# Reading an antibody interface on a BolA family protein

The target was a BolA family transcriptional regulator from Gammaproteobacteria: MVTKEQIKAWIENGLTGALVEVAGDDGAHFFAKVSFSGFNGKSRIQQHQMVYNVLGEKVGQEIHALSLSTHIA

The starting binder was an antibody Fv: VH: EVQLVESGGGLVQPGRSLRLSCTASGFTFSDFAMSWVRQAPGKGLEWVAEIDLAAFSSHTEYAESVKGRFTISRDDSKSIVYLQMNSLRTEDTALYYCTRGPEYTIIKGGLIAEGLYVWGKGTTVTVSS VL: DIQMTQSPSSVSASVGDRVTITCRASQSIDTDLNWYQQKPGKAPKLLIYAADNLESGVPSRFSGSGSGTDFTLTISSLQPEDFASYFCQQDYILPYTFGGGTKVEME

Folding the sequences together gives this model.
Amino acid sequence: MVTKEQIKAWIENGLTGALVEVAGDDGAHFFAKVSFSGFNGKSRIQQHQMVYNVLGEKVGQEIHALSLSTHIA
Amino acid sequence: EVQLVESGGGLVQPGRSLRLSCTASGFTFSDFAMSWVRQAPGKGLEWVAEIDLAAFSSHTEYAESVKGRFTISRDDSKSIVYLQMNSLRTEDTALYYCTRGPEYTIIKGGLIAEGLYVWGKGTTVTVSS
Amino acid sequence: DIQMTQSPSSVSASVGDRVTITCRASQSIDTDLNWYQQKPGKAPKLLIYAADNLESGVPSRFSGSGSGTDFTLTISSLQPEDFASYFCQQDYILPYTFGGGTKVEME
Repeated sequence: MVTKEQIKAWIENGLTGALVEVAGDDGAHFFAKVSFSGFNGKSRIQQHQMVYNVLGEKVGQEIHALSLSTHIA
Repeated sequence: EVQLVESGGGLVQPGRSLRLSCTASGFTFSDFAMSWVRQAPGKGLEWVAEIDLAAFSSHTEYAESVKGRFTISRDDSKSIVYLQMNSLRTEDTALYYCTRGPEYTIIKGGLIAEGLYVWGKGTTVTVSS
Repeated sequence: DIQMTQSPSSVSASVGDRVTITCRASQSIDTDLNWYQQKPGKAPKLLIYAADNLESGVPSRFSGSGSGTDFTLTISSLQPEDFASYFCQQDYILPYTFGGGTKVEME
């Protein structure tokens, strides 16, 4: 069973220097806010794709669905 | 039943202020970003502002045409999103819709950017001298 | 800002007709394009998201296609309830922008 803390750690490990907040209480549907200076110059979809790429195969195995909010830090 | 109900529209003179409210029901309000979209009479749609989840410090974004004049805010305890409109101009005349979103979701196989699928009926703002 | 150019601005059609509406973005938006239907006096209703995904409850006669800069909404056999205005909208990058709309009217 995946936890908010695990998702936070995975994203922070893959996007060094990002500030990540994760919400969700049903073990299946999660919400993440990712603030990261590396998003500068990227579209919203490119920012979200960077998060998706960090999570890789965990999406669909450990993480059922993750809603994202990305912000330039 | 998911519902959004806007209020607070009216007739105001240029330079004055008005605050719109949007009351949400039928969903967990604190889990969603909220937006305002406006439609001038006989015209197309214009995105105005968005506000992120309160749990994530309620980050806001604005259309350039309203930046510095409009402020979006939310009160999750009442399930209300607000649009404070200052220094109103005649070009701000429009029907103002409250919407839920935008939503961006990562699922197996990719990233989904979903459109605005929950809308209120709108509240009319008329700015005229 | 990404400009969304929608055509035609209006079309006169009859029940049963195939109707095609196009939307062009001023730069690539991948597949981040939505289609909305708006009837007079009503709020817009989302029909299609991410270029070709039908929103729940939308009839299968509606379809979307395209990627990059050129997108199409098709109504395969127009029904009486489909007379309305249709808008495209990009959500690739802020500010989100809408096309100017296409009014589908009874001939």

The site spanned a helical face, including R44, H48 and Y52, and neighboring strands carrying F31 to K33 and A65 to L68. Binder residues are marked HC (heavy chain) or LC (light chain), and unmarked residues belong to the target. Numbering runs sequentially along each chain.

Every structure and binding outcome here was predicted by computation, and none was measured. Each variant was built on, and compared with, the best design so far, called the incumbent.

## Around the CDR loops

The first variant, HC G109V, put a branched side chain into CDR-H3. The starting design could not be placed reliably on the target, so its contacts were unknown. The substitution made predicted binding weaker. Valine restricts a backbone that glycine leaves flexible, but with the variant's pose also uncertain, that explanation was only a guess.

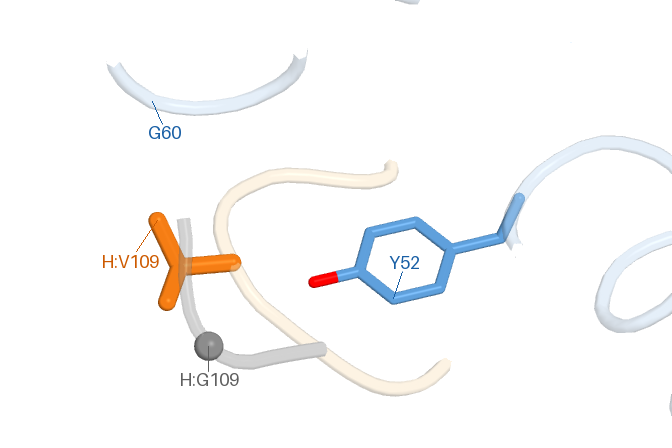
HC G109V near Y52 and G60, with the old side chain gray, the new one orange and target residues blue. Here and below, any dashes link polar atoms that lie close in one sampled model; the discussion ignores those that don't recur across predictions.

Next, HC F56Y added a hydroxyl in CDR-H2 while LC Y92W enlarged a ring in CDR-L3. In modelled binding, the pair was a step back from the incumbent. No dependable pose emerged, and neither substitution could be blamed individually.

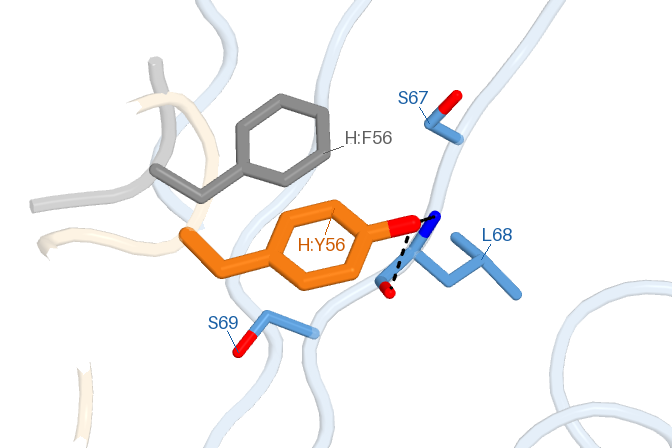
HC F56Y near S67, L68 and S69, with the old binder laid onto the new pose.

HC D52R replaced a short acidic side chain in CDR-H2 with a long basic one. Judged against the incumbent, its predicted hold was looser. The reversed charge or extra length may have mattered, though there were no trustworthy contacts to consult.

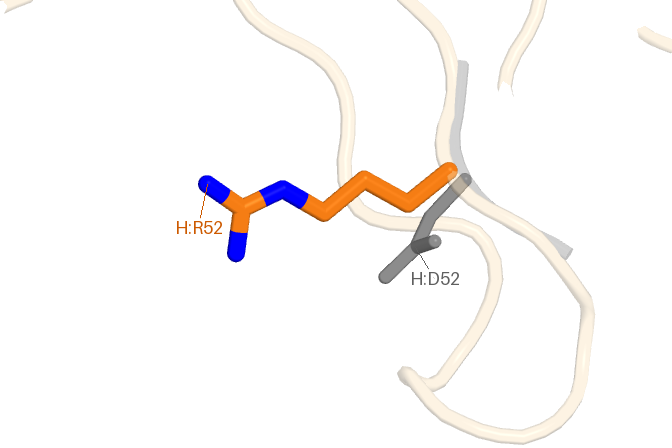
HC D52R, with the old binder laid onto the new pose and no target residue close enough to draw.

HC G110F gave another CDR-H3 glycine an aromatic ring. The computed effect on binding was unfavorable. The pose remained unresolved, and one possibility was that the loop lacked room for the ring.

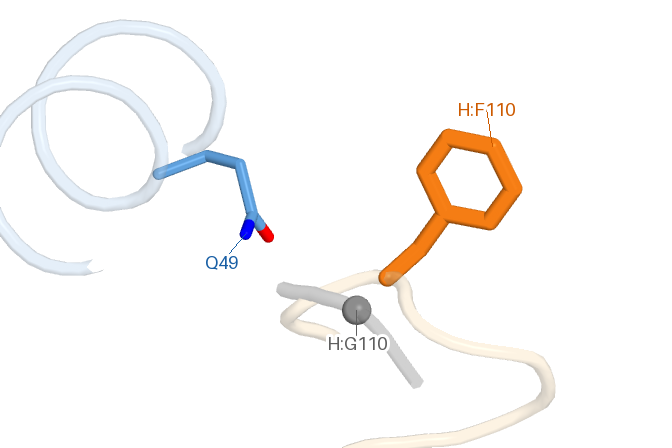
HC G110F near Q49, with the old binder laid onto the new pose.

HC I106L kept a CDR-H3 side chain's size but moved its branch one carbon outward. This variant was predicted to bind better and became the incumbent. A credible pose appeared, with the leucine nestled against V51, Y52, V59, L66 and L68 and its backbone hydrogen-bonded to that of L66. Leucine's shape probably helped this version of the loop settle into the hydrophobic patch between helix and strand.

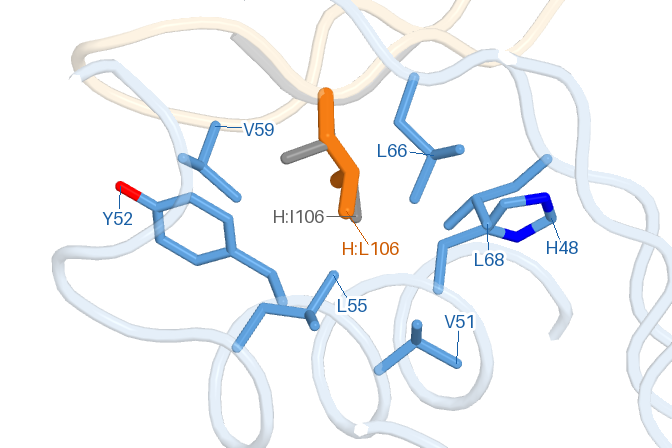
HC I106L among V51, Y52, V59, L66 and L68.

## The heavy chain against the strands and helix

HC F56I and HC L111T came together. The phenylalanine had rested on E21, F31, A32 and K33, and the leucine on H48. The pair greatly weakened predicted binding, and the pose became unreliable. Both substitutions removed hydrophobic surface from contact points, but their shares of the loss could not be separated.

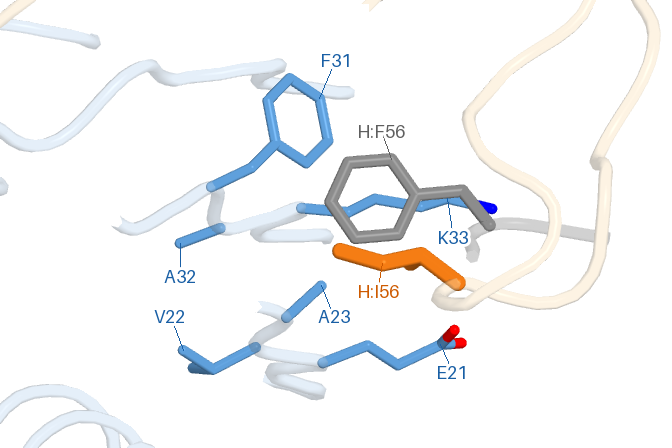
HC F56I near E21, F31, A32 and K33.

HC F56M changed only the ring on that strand surface, replacing it with a flexible chain. It made predicted binding much weaker, again without a dependable pose. Since methionine is also hydrophobic, the flat, rigid shape of phenylalanine seemed to matter.

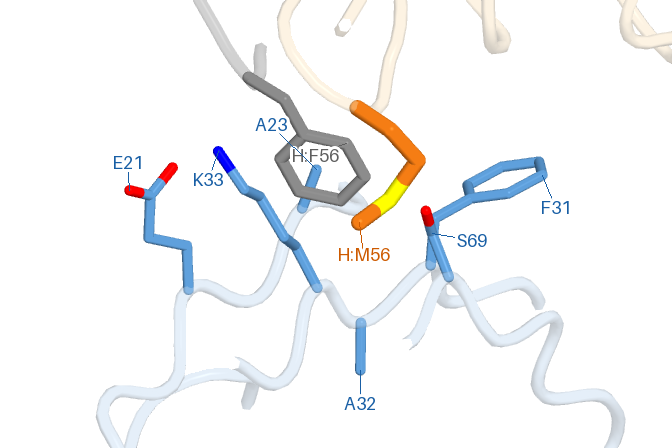
HC F56M near E21, F31, A32 and K33.

HC G110Y altered a glycine whose backbone had hydrogen-bonded to Y52. The model showed a regression from the incumbent and could no longer place the binder securely. As with phenylalanine here, a large ring may have disturbed the loop's shape.

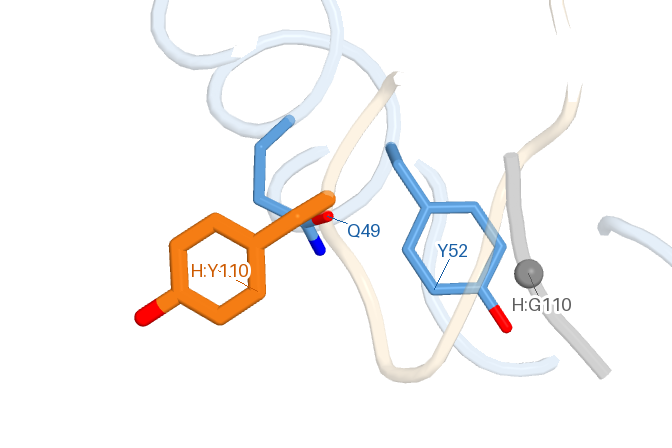
HC G110Y near Q49 and Y52, with the variant laid onto the earlier design's pose.

HC L106W enlarged the leucine lodged among V51, Y52, V59, L66 and L68. Compared with the incumbent, the expected grip was looser. The tryptophan found no stable contact and the binder shifted. HC A55 met F31 and HC F56 met S67 and L68, while HC D31 and HC L53 left F31 and HC Y104 left H48. The indole was probably too large for the patch.

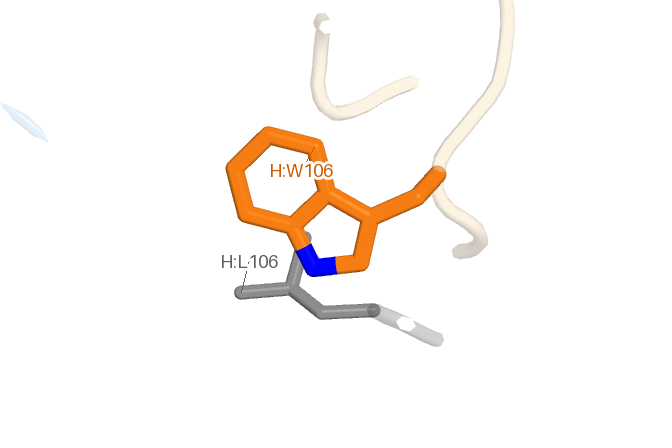
HC L106W, with the old binder laid onto the new pose and no target residue within drawing range.

HC Y104G removed a ring that had leaned on R44 and H48, at a residue whose backbone paired with that of L68. The predicted effect was strongly unfavorable, leaving no reliable pose. Glycine can still form backbone hydrogen bonds, so lost packing and added flexibility were the likelier causes.

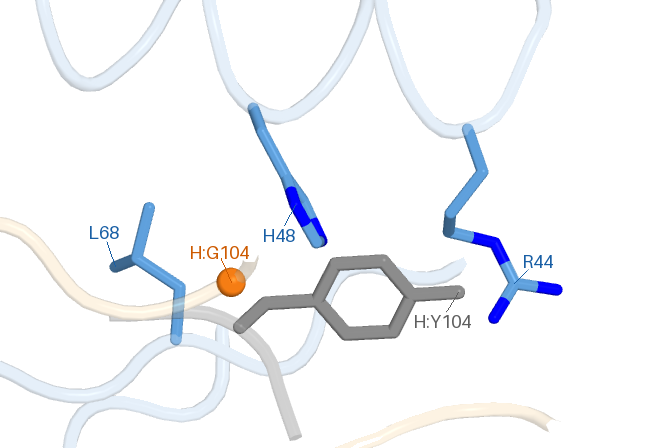
HC Y104G near R44, H48 and L68.

HC E103K reversed the charge of a CDR-H3 residue with no consistent target contact. This one was predicted to bind far better, and it became the incumbent. The lysine lay against F31 and S67, and HC T105 gained contacts with A65, L66 and S67, although HC L106 lost V51. Lysine's long hydrocarbon stem may have helped seat the loop along the strand. No salt bridge to it appeared, leaving the role of charge unclear.

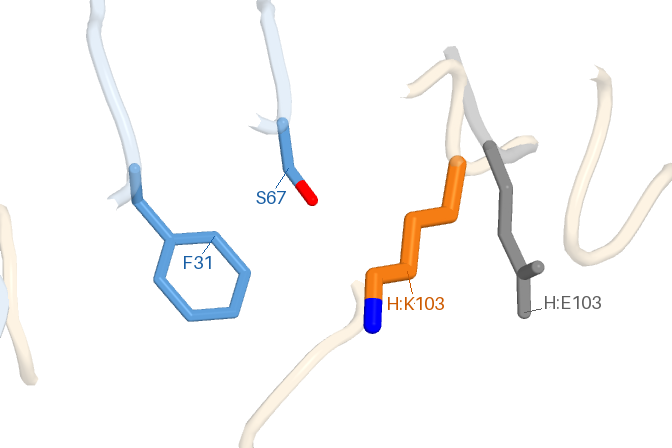
HC E103K beside F31 and S67.

HC L106I restored isoleucine where leucine now touched Y52, V59, L66 and L68. It had essentially no effect on predicted binding, so leucine stayed. Isoleucine lost V59 but kept the other contacts and the backbone bond to L66. Meanwhile, the HC G109 backbone bonded to Y52 and HC L111 reached I45. Leucine's earlier advantage apparently depended on context: with HC K103 present, either isomer served.

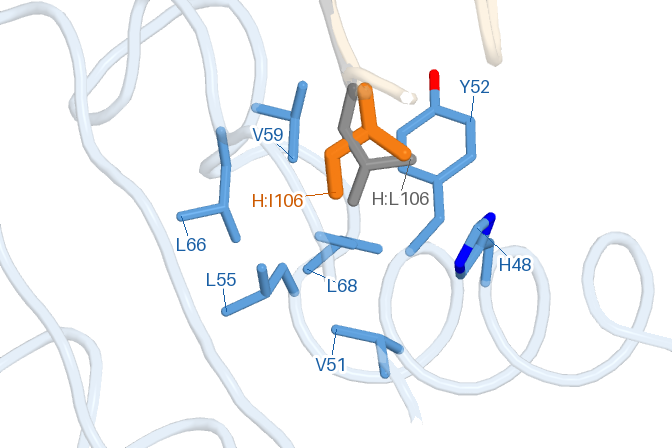
HC L106I among Y52, V59, L66 and L68.

HC G109S added a small polar side chain where glycine had only grazed Y52. It left computed binding about the same and was not kept. Serine also just brushed Y52. Unlike valine earlier, it may have been small enough to tolerate, although the two were tried in different backgrounds.

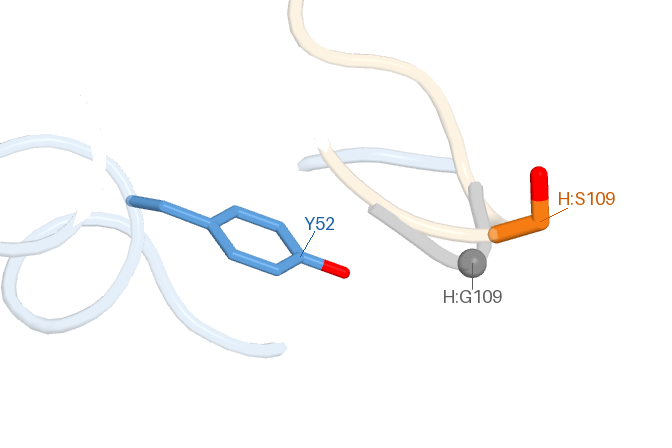
HC G109S beside Y52.

## The light chain and the approach to the helix

LC T31Q and LC D32P changed neighbors in CDR-L1. The threonine had skimmed S43, while the aspartate had pressed against S43 and R44 and hydrogen-bonded to the R44 backbone. Predicted binding fell far below the incumbent's. Glutamine still only skimmed S43, proline retained S43 alone, and LC Y92 lost its backbone bond to R44. Proline's side chain cannot accept a hydrogen bond, which plausibly contributed, but neither substitution was tested alone.

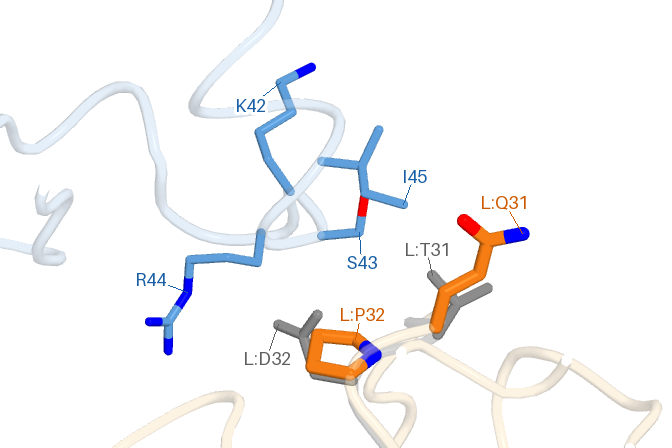
LC T31Q and LC D32P near K42, S43, R44 and I45.

LC Y92H shortened a residue that had touched I72, hydrogen-bonded to the G41 backbone and bonded to R44 through its own backbone. Against the incumbent, the modelled hold was neither clearly firmer nor looser, and tyrosine stayed. Histidine made only glancing contact with K42, S43 and R44, so the contacts did not explain why it cost so little.

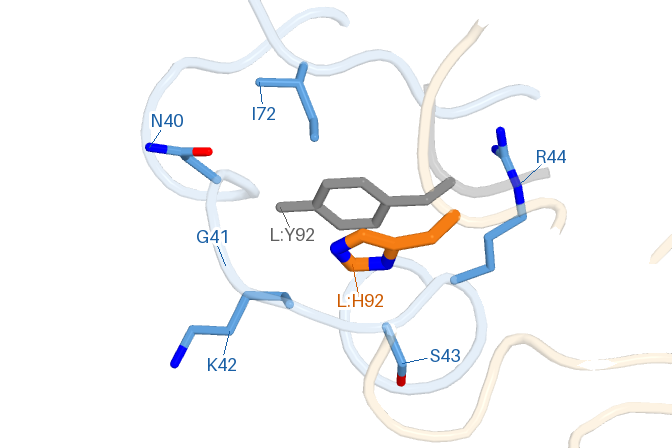
LC Y92H near G41, K42, S43, R44 and I72.

HC L111V and LC D30V introduced valines where leucine had touched H48 and aspartate had touched S43. The predicted effect on binding was favorable, and both were carried forward. HC V111 now sat against Y52, LC V30 covered G41, K42 and S43, and the backbones of HC I107, HC G109 and HC G110 gained hydrogen bonds to Y52. A closer wrap around Y52, broader light-chain packing, or both could have accounted for the gain.

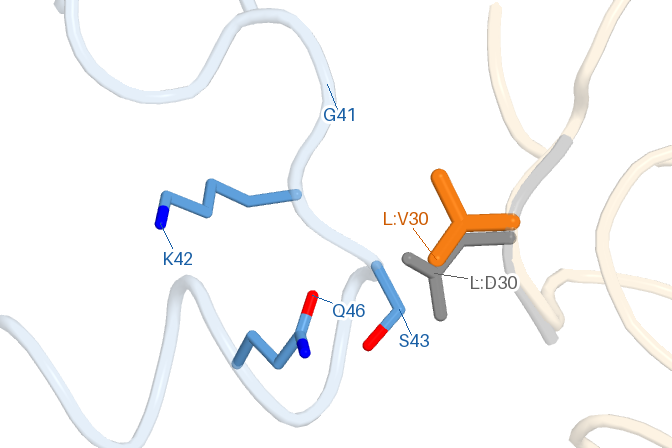
LC D30V near G41, K42, S43 and Q46.

## The whole interface

The best design combined HC E103K, HC I106L, HC L111V and LC D30V, and was predicted to bind far better than the start, in a well-defined pose. Its sequence was: VH: EVQLVESGGGLVQPGRSLRLSCTASGFTFSDFAMSWVRQAPGKGLEWVAEIDLAAFSSHTEYAESVKGRFTISRDDSKSIVYLQMNSLRTEDTALYYCTRGPKYTLIKGGVIAEGLYVWGKGTTVTVSS VL: DIQMTQSPSSVSASVGDRVTITCRASQSIVTDLNWYQQKPGKAPKLLIYAADNLESGVPSRFSGSGSGTDFTLTISSLQPEDFASYFCQQDYILPYTFGGGTKVEME

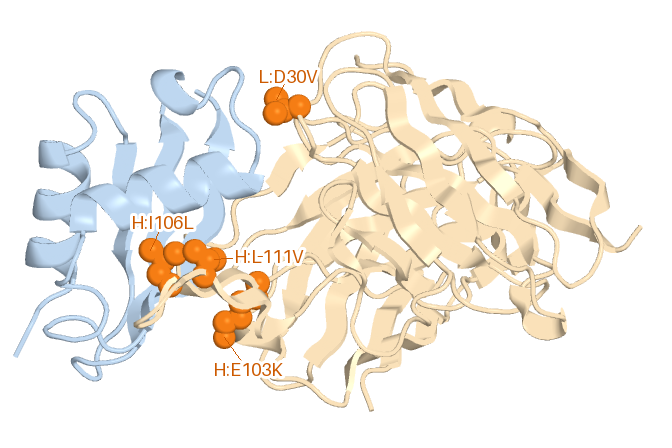
The final complex, with the target pale blue, the binder pale orange and side chains that differ from the start as orange spheres.

The predictions favored a CDR-H3 that paired its backbone with L66 and L68 and curled around Y52. That meant lysine at HC 103 against F31 and S67, tyrosine at HC 104 against H48, and a medium aliphatic side chain, leucine or isoleucine, at HC 106. Small residues suited the stretch beside Y52: glycine or serine at HC 109 and glycine at HC 110.

On one flank, the models favored phenylalanine at HC 56 over the strands and aspartate at HC 52, whose salt bridge with K33 in the final complex may explain why arginine fared worse. On the other, LC D32 bonded to the R44 backbone, while LC 92 accepted tyrosine or histidine. The valines at HC 111 and LC 30 were supported only as a pair.

The predictions argued against large rings at HC 106 or HC 110, valine at HC 109, arginine at HC 52 and the pairing of HC F56Y with LC Y92W. The steepest predicted losses came with removing the ring at HC 56 or HC 104, or combining LC T31Q with LC D32P.